The target was a DUF1878 family protein from Bacillaceae, with the sequence: MDHLLTRIEKLEYHQTLLMKMIRSAGFEFDRLVITHNLGQPEVEEFLIMCEELNKEMLEQKAEKFIFYAPLFVQFKRRLTPKLDHREVIEACLKQRIFPELMDKLKRNIED

The starting binder was an antibody Fv, with the sequences: VH: QVQLQESGPGLVKPSETLSLTCTVSGFSVKPYVLHWVRQAPGKGLEWLGVIGIAGSVNYNTPFTSRLTISVDTSKNQFSLKLSSVTAADTAVYYCARETVSGSLHWGQGTLVTVSS VL: EIVLTQSPDFQSVTPKEKVTITCRASQSTSKLVHWYQQKPDQSPKLLIKHTKVLESGIPSRFSGSGSGTDFTLTINSLEAEDAATYYCQQLEDSRFTFGQGTKLEIK

Co-folded model of the target and the binder:
């Protein structure tokens, strides 16, 4: 048991060091994943959600009838509470993760 | 493709708890938002509630004291429990996935009869 | 709280005629109306999403329109297989609301 905890602590320390070494642009979403402690299943769920929203957006474009606000509502309803929707949208834009979708969602960010 | 299968006892005695399970299947399935809807024989659709990400729930007002909706993510299973049932709770019960358009993809439904 | 009121509750119709079903929302803050068809002993089937967008595989004789508080489902040239109960639905503030239903029967 203590051996597993020691291994975990070492990995967490190494992760902290690696995060300090990462300074380049293009990894903004990956940084959110790490800093907010998302696991791989949670990231996969997020990407599946984005794929579904993107498909809906593309279908609406084909019908020449786009509803940005409903897409944004669904994005917020389905986003893990570990992440802030404003930060995620911006990070995905910078990392080019579903960039057209994220651009449409960004237009609905109002306070 | 996402598939939804309701299961549970077809007969429940008055005053007891109705308990249903909705099993979700499909490789791309992460049912982020799942609804329970019922329909009494010959009547309209009645929304019971919804469960979303992280287990957040919202119940239709008449059911807030009797209804519990939950999820077991390890089994891809959603549960409905309705306590203190009467004959008025006899209905076909549906689970339904909320699509990203805000519409529903419905299960086949399961009839639950409340009777002595 | 949004209430959806459909009209009519029931209509007996002749094949090939045009049928219009209305759905009125008690508040205009929602812009999304979805329409479902339910035949006896079947689950509801999505016909139209987002007020106007026909679901894949649905015949083109079905159409939807509306805005604000007033929405319509139209069947241009009714077929016998269209005898069913029709429901409108909205999602607002995490609540699902259904209209009370409109039953169409063939004369």
């Amino acid at each position: 048991m203590d051996h597993l905890l020691t291994r975990i602590e070492k990995l967490e320390y190494h992760q902290t060091l690696l995060m300090k070494m990462i300074r380049s642009a293009g990894f903004e979403f990956d940084r959110l994943v790490i800093t907010h402690n998302l696991g791989q299943p949670e990231v996969e769920e997020f990407l599946i959600m984005c794929e579904e929203l993107n498909k809906e957006m593309l279908e609406q474009k084909a019908e020449k009838f786009i509803f940005y606000a409903p897409l944004f509502v669904q994005f917020k309803r389905r986003l893990t509470p570990k992440l802030d929707h404003r930060e995620v949208i911006e990070a995905c834009l910078k990392q080019r993760i579903f960039p057209e979708l994220m651009d449409k969602l960004k237009r609905n960010i109002e306070d | 493709q996402v598939q939804l299968q309701e299961s549970g006892p077809g007969l429940v005695k008055p005053s007891e708890t109705l308990s249903l399970t909705c099993t979700v299947s499909g490789f791309s399935v992460k049912p982020y938002v799942l609804h329970w809807v019922r329909q009494a024989p010959g009547k309209g659709l009645e929304w019971l509630g919804v469960i979303g990400i992280a287990g957040s729930v919202n119940y239709n007002t008449p059911f807030t004291s009797r209804l519990t909706i939950s999820v077991d993510t390890s089994k891809n299973q959603f549960s409905l429990k309705l306590s203190s049932v009467t004959a008025a709770d006899t209905a076909v019960y549906y689970c339904a996935r909320e699509t990203v358009s805000g519409s529903l993809h419905w299960g086949q439904g399961t009839l639950v009869t409340v009777s002595s | 709280e949004i209430v959806l009121t459909q009209s009519p509750d029931f209509q007996s119709v002749t094949p090939k005629e045009k049928v219009t079903i209305t759905c009125r929302a008690s508040q205009s803050t929602s812009k999304l109306v979805h329409w479902y068809q339910q035949k006896p002993d079947q689950s509801p089937k999505l016909l139209i999403k987002h007020t106007k967008v026909l679901e894949s595989g649905i015949p083109s004789r079905f159409s939807g329109s509306g805005s604000g508080t007033d929405f319509t489902l139209t069947i241009n040239s009714l077929e016998a297989e269209d005898a069913a109960t029709y429901y409108c639905q909205q999602l607002e503030d995490s609540r699902f609301t259904f209209g009370q239903g409109t039953k169409l029967e063939i004369k």

Binder residues are marked HC (heavy chain) or LC (light chain) and numbered sequentially along each chain, not by an antibody scheme. Unmarked residues belong to the target. The site comprised two helical stretches, one bearing E45, E52, L53, E56 and E59 and the other P70, Q74, R77 and R78, together with loop residues such as F65 and P81. All structures and changes in binding were computed, not measured.

## Round 1

HC V100->T altered a CDR-H3 valine that rested against E52, L53, E56 and R78. The edit seemed to diminish predicted affinity sharply. No reliable pose emerged. Threonine is close to valine in size, so the likely cost was placing a hydroxyl against L53.

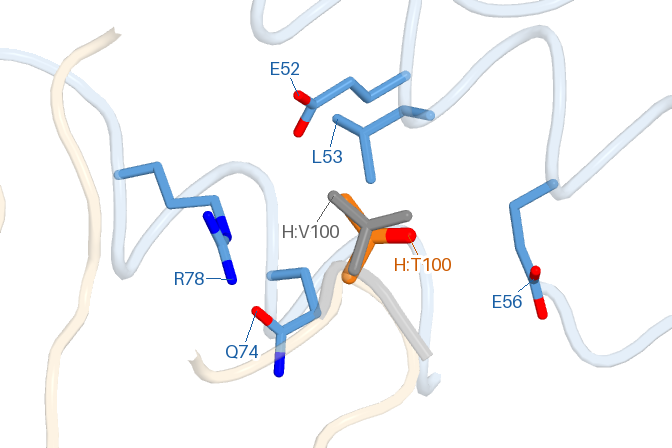
HC V100->T laid onto the earlier pose near E52, L53, E56 and R78, with the old side chain gray, the new one orange and target residues blue. Only one of the repeated predictions is pictured each time, with dashes for its possible hydrogen bonds; the description keeps to bonds found in a majority of the models.

## Round 2

In HC G102->R/LC L32->Q/LC L91->D, the glycine had grazed Q74, LC L32 had lacked a steady contact and LC L91 had leaned on R77. The predicted effect on affinity was strongly detrimental. The complex could not be modeled with confidence. An arginine near R77 may have been repelled, but no edit could be singled out.

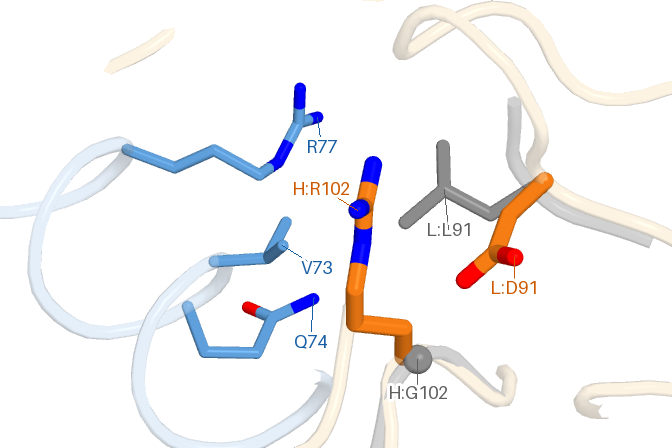
HC G102->R/LC L91->D laid onto the earlier pose, with V73, Q74 and R77.

## Round 3

HC E98->Q changed a CDR-H3 glutamate that formed a hydrogen bond to Q74, a salt bridge with R77 and a backbone hydrogen bond to R78. Modeling suggested that the edit greatly loosened binding relative to the running best. The new contacts were uncertain. Glutamine keeps the shape of glutamate without its charge, which pointed to the salt bridge as the important loss.

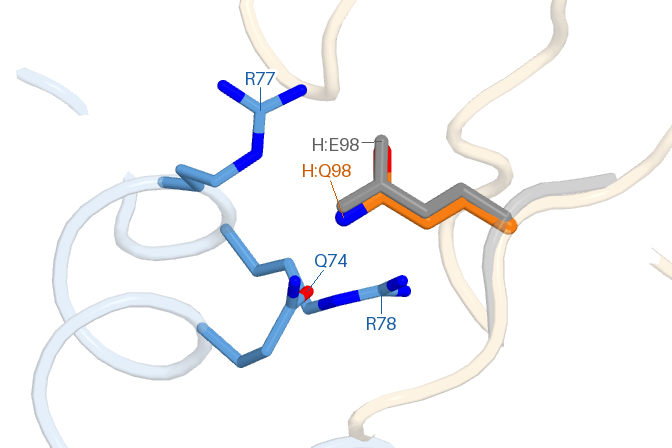
HC E98->Q laid onto the earlier pose, with Q74, R77 and R78.

## Round 4

HC R97->H/LC L32->F/LC L91->Y replaced two residues with no stable target contact and, at LC 91, a leucine lying against R77. Together the edits appeared to diminish predicted affinity severely. No dependable pose was found. The rings may have crowded the interface, or HC R97 may have supported the shape of CDR-H3.

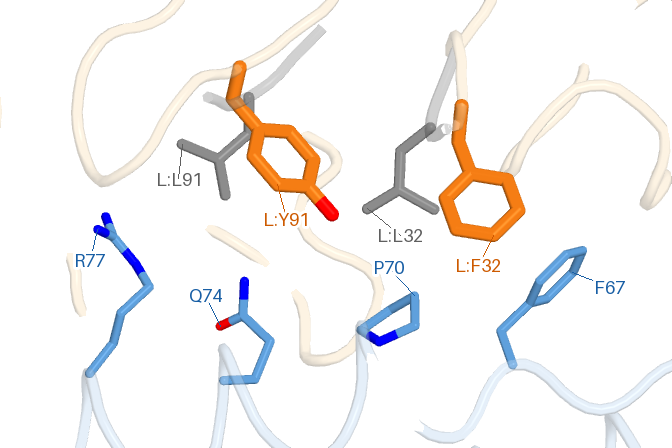
LC L32->F/LC L91->Y laid onto the earlier pose, with F67, P70, Q74 and R77.

## Round 5

HC A54->Y/HC V100->L/LC L91->W enlarged the residues touching P81, the patch around L53, and R77, respectively. Little effect on affinity was expected, and the edits were not kept. HC Y54 reached T80 as well as P81, while HC L100 retained E52, L53 and R78 but not E56. LC W91 shifted to V73, and LC S94 lost its hydrogen bond to R77. Gains and losses may have canceled.

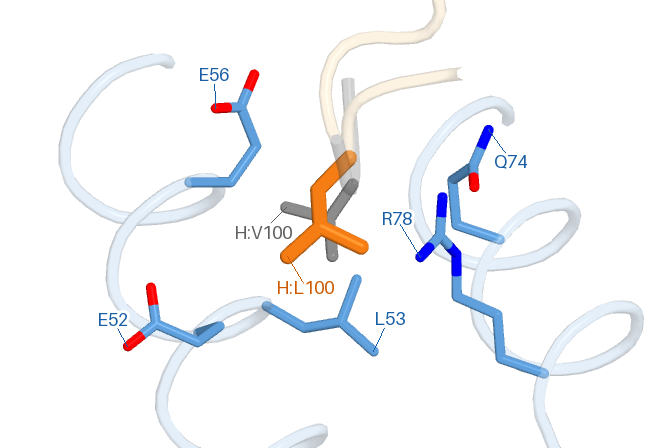
HC V100->L, with E52, L53, E56 and R78.

## Round 6

HC G102->N gave a side chain to the CDR-H3 glycine that only brushed Q74. The model indicated much looser binding than for the running best. Without a trustworthy pose, contacts could not explain the result. In this sequence context, the loop may have depended on the flexibility or small size of glycine.

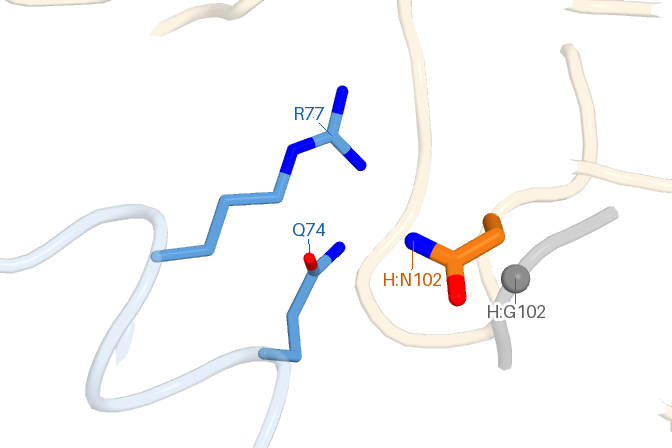
HC G102->N, with Q74 and R77.

## Round 7

HC V33->Q replaced a CDR-H1 valine packed against R78. The edit seemed to diminish predicted affinity. The binder could not be placed reliably, but a polar amide was plausibly a poorer partner for the aliphatic stem of the arginine.

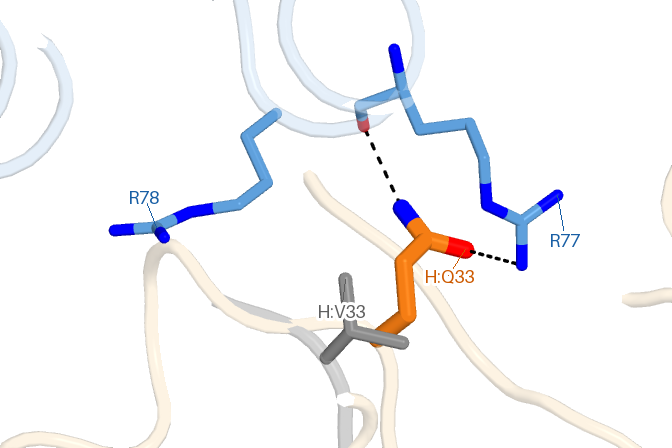
HC V33->Q, with R77 and R78.

## Round 8

In HC E98->H/HC T99->S/LC K49->Y, the glutamate had engaged Q74, R77 and R78, the threonine had made a backbone hydrogen bond to R78, and the framework lysine had paired with E56 and E59. The computed effect on affinity was highly detrimental, and the starting design remained the running best. No clear pose resulted. Removing charged partners for both helical stretches was a likely cause.

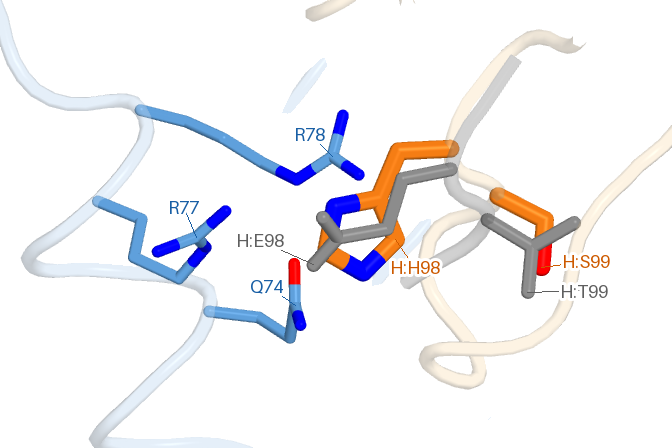
HC E98->H/HC T99->S laid onto the earlier pose, with Q74, R77 and R78.

## Round 9

LC S94->D changed a CDR-L3 serine that was hydrogen-bonded to R77. The modeled complex suggested tighter binding, and the variant became the running best. The aspartate formed a salt bridge with R77. Giving this arginine a second carboxylate, alongside HC E98, probably accounted for the gain.

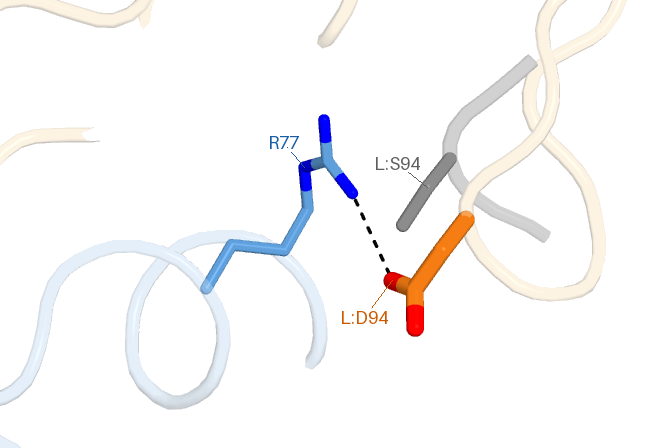
LC S94->D, with R77.

## Round 10

HC T99->L/HC V100->Y/LC H50->D altered the threonine bonded to R78, the valine against E52, L53 and R78, and a histidine that hydrogen-bonded to E56 and touched F65. The combination appeared to diminish predicted affinity greatly. Its pose was unresolved. An aspartate facing E56 could have been repelled, although its effect was not separated from the others.

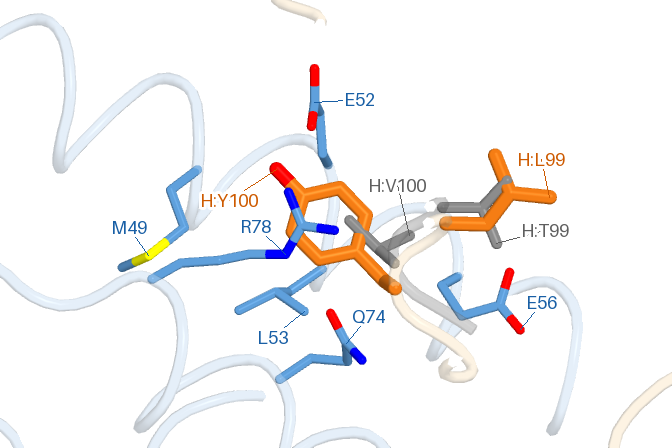
HC T99->L/HC V100->Y laid onto the earlier pose, with M49, E52, L53 and R78.

## Round 11

HC K30->R exchanged a CDR-H1 lysine that had touched E45 at the start but had no steady contact in the running best. No appreciable effect on affinity was expected, and the lysine stayed. The arginine lay against E45 and formed a salt bridge with it, while LC L32 lost contact with F65. That loss, or the cost of desolvating the charges, may have offset the new pairing.

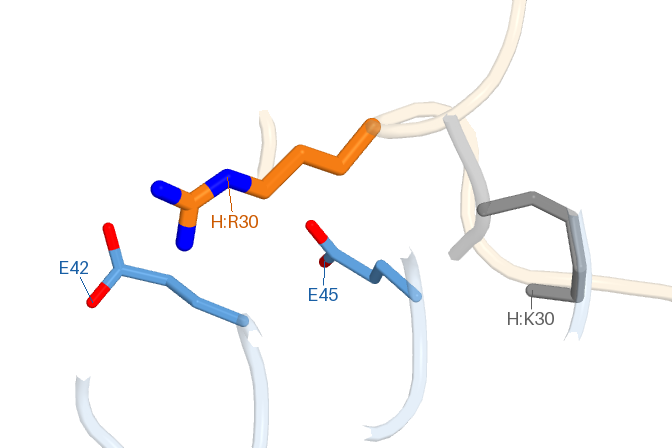
HC K30->R, with E42 and E45 and the old binder laid onto the new pose.

## Round 12

HC T99->Q/HC V100->H/HC G102->T changed CDR-H3 where it bonded to R78, covered E52, L53 and R78, and skimmed Q74. Modeling pointed to far looser binding than for the running best. No convincing pose was obtained. A polar residue at HC 100 may have been costly, as in round 1, but the other edits could also have contributed.

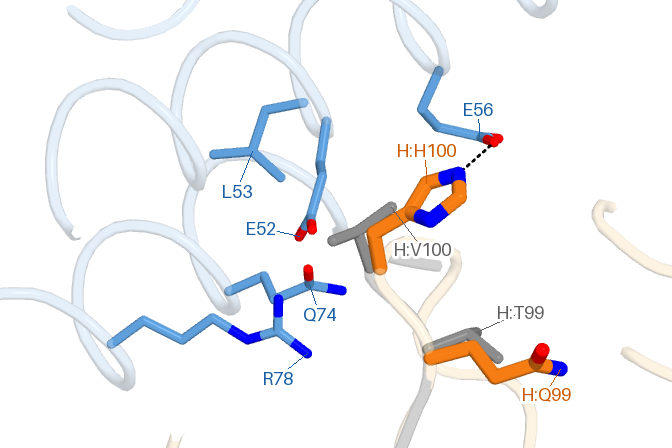
HC T99->Q/HC V100->H, with E52, L53, Q74 and R78.

## Round 13

LC H50->F replaced the CDR-L2 histidine that bonded to E56 and rested on F65. The edit seemed to leave predicted affinity intact and was not carried forward. The phenylalanine packed against E56 and P70, and LC L32 again lost F65. Packing could apparently stand in for the hydrogen bond here.

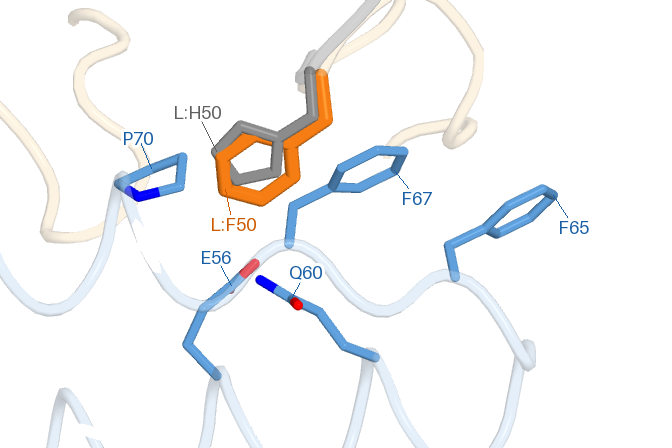
LC H50->F, with E56, F65 and P70.

## Round 14

HC V100->F put an aromatic ring where valine had met E52, L53 and R78. The predicted effect on affinity was beneficial, making this the running best. The ring kept those contacts and reached M49, while HC P31 gained a backbone hydrogen bond to R78. The larger nonpolar side chain probably filled the space between the helices more completely.

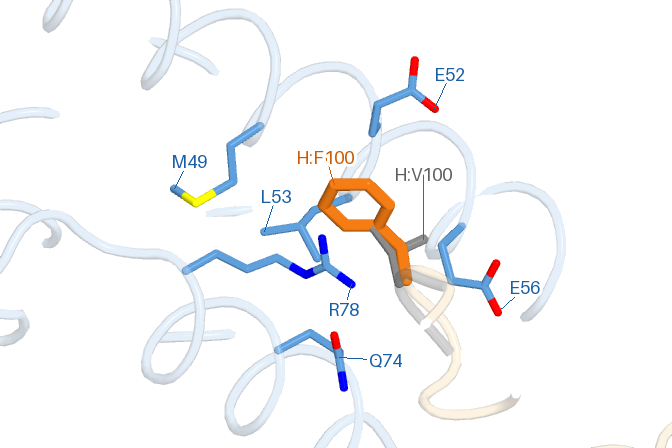
HC V100->F, with M49, E52, L53 and R78.

## Round 15

HC F100->Y added a hydroxyl to the ring lying against M49, E52, L53 and R78. The modeled complex suggested essentially unchanged binding, and phenylalanine was retained. Tyrosine touched the same residues, so a hydroxyl seemed acceptable at the tip of a large ring. Tyrosine alone was therefore unlikely to explain round 10.

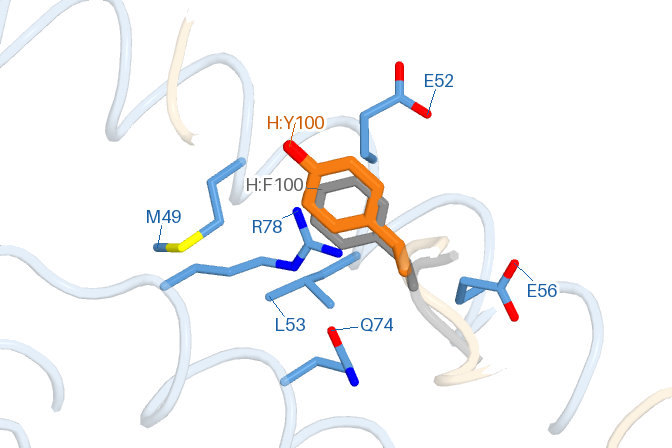
HC F100->Y, with M49, E52, L53 and R78.

## Round 16

In HC K30->R/HC V33->L/HC G102->N, the lysine had grazed E45, the valine had rested on R78 and the glycine had just reached Q74. The edits seemed to enhance predicted affinity, and all three entered the running best. HC R30 formed a salt bridge with E45, HC L33 spanned R77 and R78, and HC N102 touched P70 and hydrogen-bonded to Q74. Elsewhere, HC E98 gained packing against Q74, and LC L32 against F67.

No single edit could be credited. Tried alone on earlier designs, the arginine had been neutral and the asparagine very unfavorable. Residues introduced since, such as HC L33 or HC F100, may have seated the loop so that asparagine fitted.

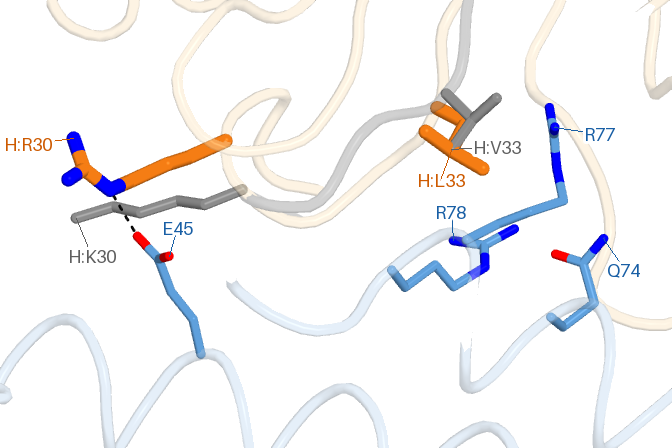
HC K30->R/HC V33->L, with E45, Q74, R77 and R78.

## Round 17

HC Y32->F/HC T99->D/HC F100->S changed a tyrosine in marginal contact with E52 and R78, the threonine bonded to R78, and the ring on E52, L53 and R78. The expected effect on affinity was strongly detrimental. No pose could be assigned with confidence. Trading the ring for a small polar side chain was a plausible cause, though not an isolated one.

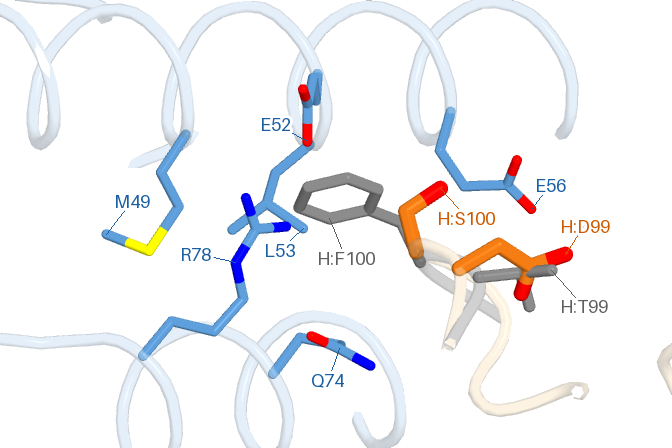
HC T99->D/HC F100->S laid onto the earlier pose, with M49, E52, L53 and R78.

## Round 18

In HC S28->K/HC L33->F/HC S101->A, the first serine had lacked a stable contact, the leucine had covered R77 and R78, and the second serine had brushed E56. The modeled complex suggested much looser binding than for the running best. HC F33 still met both arginines, while HC K28 and HC A101 only grazed E44 and E56, respectively.

HC P31 gained contact with I48, HC Y32 settled on E52 and HC E98 formed a salt bridge with R78. However, HC E98 lost its hold on Q74, and HC R30 its salt bridge with E45. The bulkier ring may have shifted the heavy chain, though the edits were not tested separately.

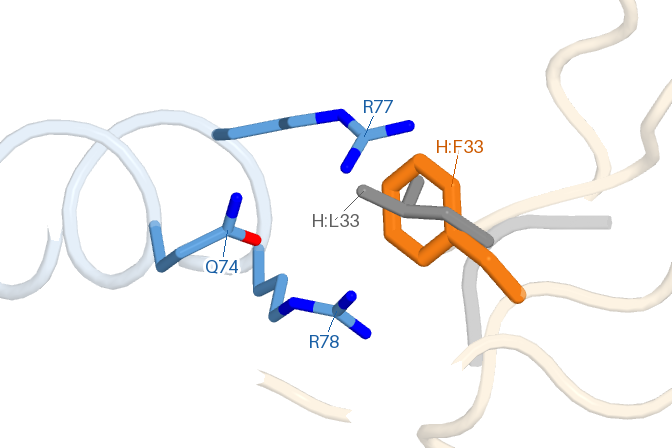
HC L33->F, with Q74, R77 and R78.

## The final design

The best design overall was that of round 16: VH: QVQLQESGPGLVKPSETLSLTCTVSGFSVRPYLLHWVRQAPGKGLEWLGVIGIAGSVNYNTPFTSRLTISVDTSKNQFSLKLSSVTAADTAVYYCARETFSNSLHWGQGTLVTVSS VL: EIVLTQSPDFQSVTPKEKVTITCRASQSTSKLVHWYQQKPDQSPKLLIKHTKVLESGIPSRFSGSGSGTDFTLTINSLEAEDAATYYCQQLEDDRFTFGQGTKLEIK

It carried HC K30->R/HC V33->L/HC V100->F/HC G102->N/LC S94->D and was predicted to bind far better than the starting antibody, with moderate confidence in the modeled interface.

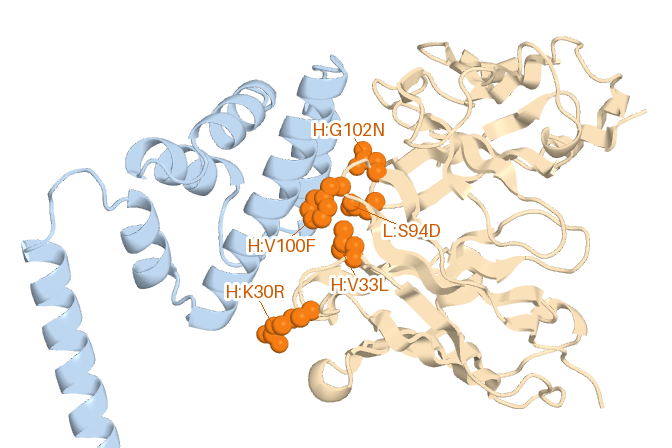
The whole final complex, with the target pale blue, the binder pale orange and side chains that differ from the start as orange spheres.

The predictions favored a binder organized around R77 and R78. They preferred carboxylates at HC 98 and LC 94 to pair with R77, phenylalanine or tyrosine at HC 100 against E52, L53 and R78, and a medium aliphatic residue at HC 33. HC T99 supplied a backbone hydrogen bond to R78, LC L91 packed against R77, and LC K49 paired with E56 and E59. Nearby, light-chain residues covered F65 and P70, with histidine or phenylalanine serving about equally at LC 50. HC R30 and HC N102 were favored only as part of a combination.

The predictions disfavored neutralizing HC 98, placing a small polar residue at HC 100 or glutamine at HC 33, and introducing HC N102 on its own. Phenylalanine at HC 33, an acid at LC 50 and replacements of HC T99 also warranted caution, although each was seen only alongside other edits.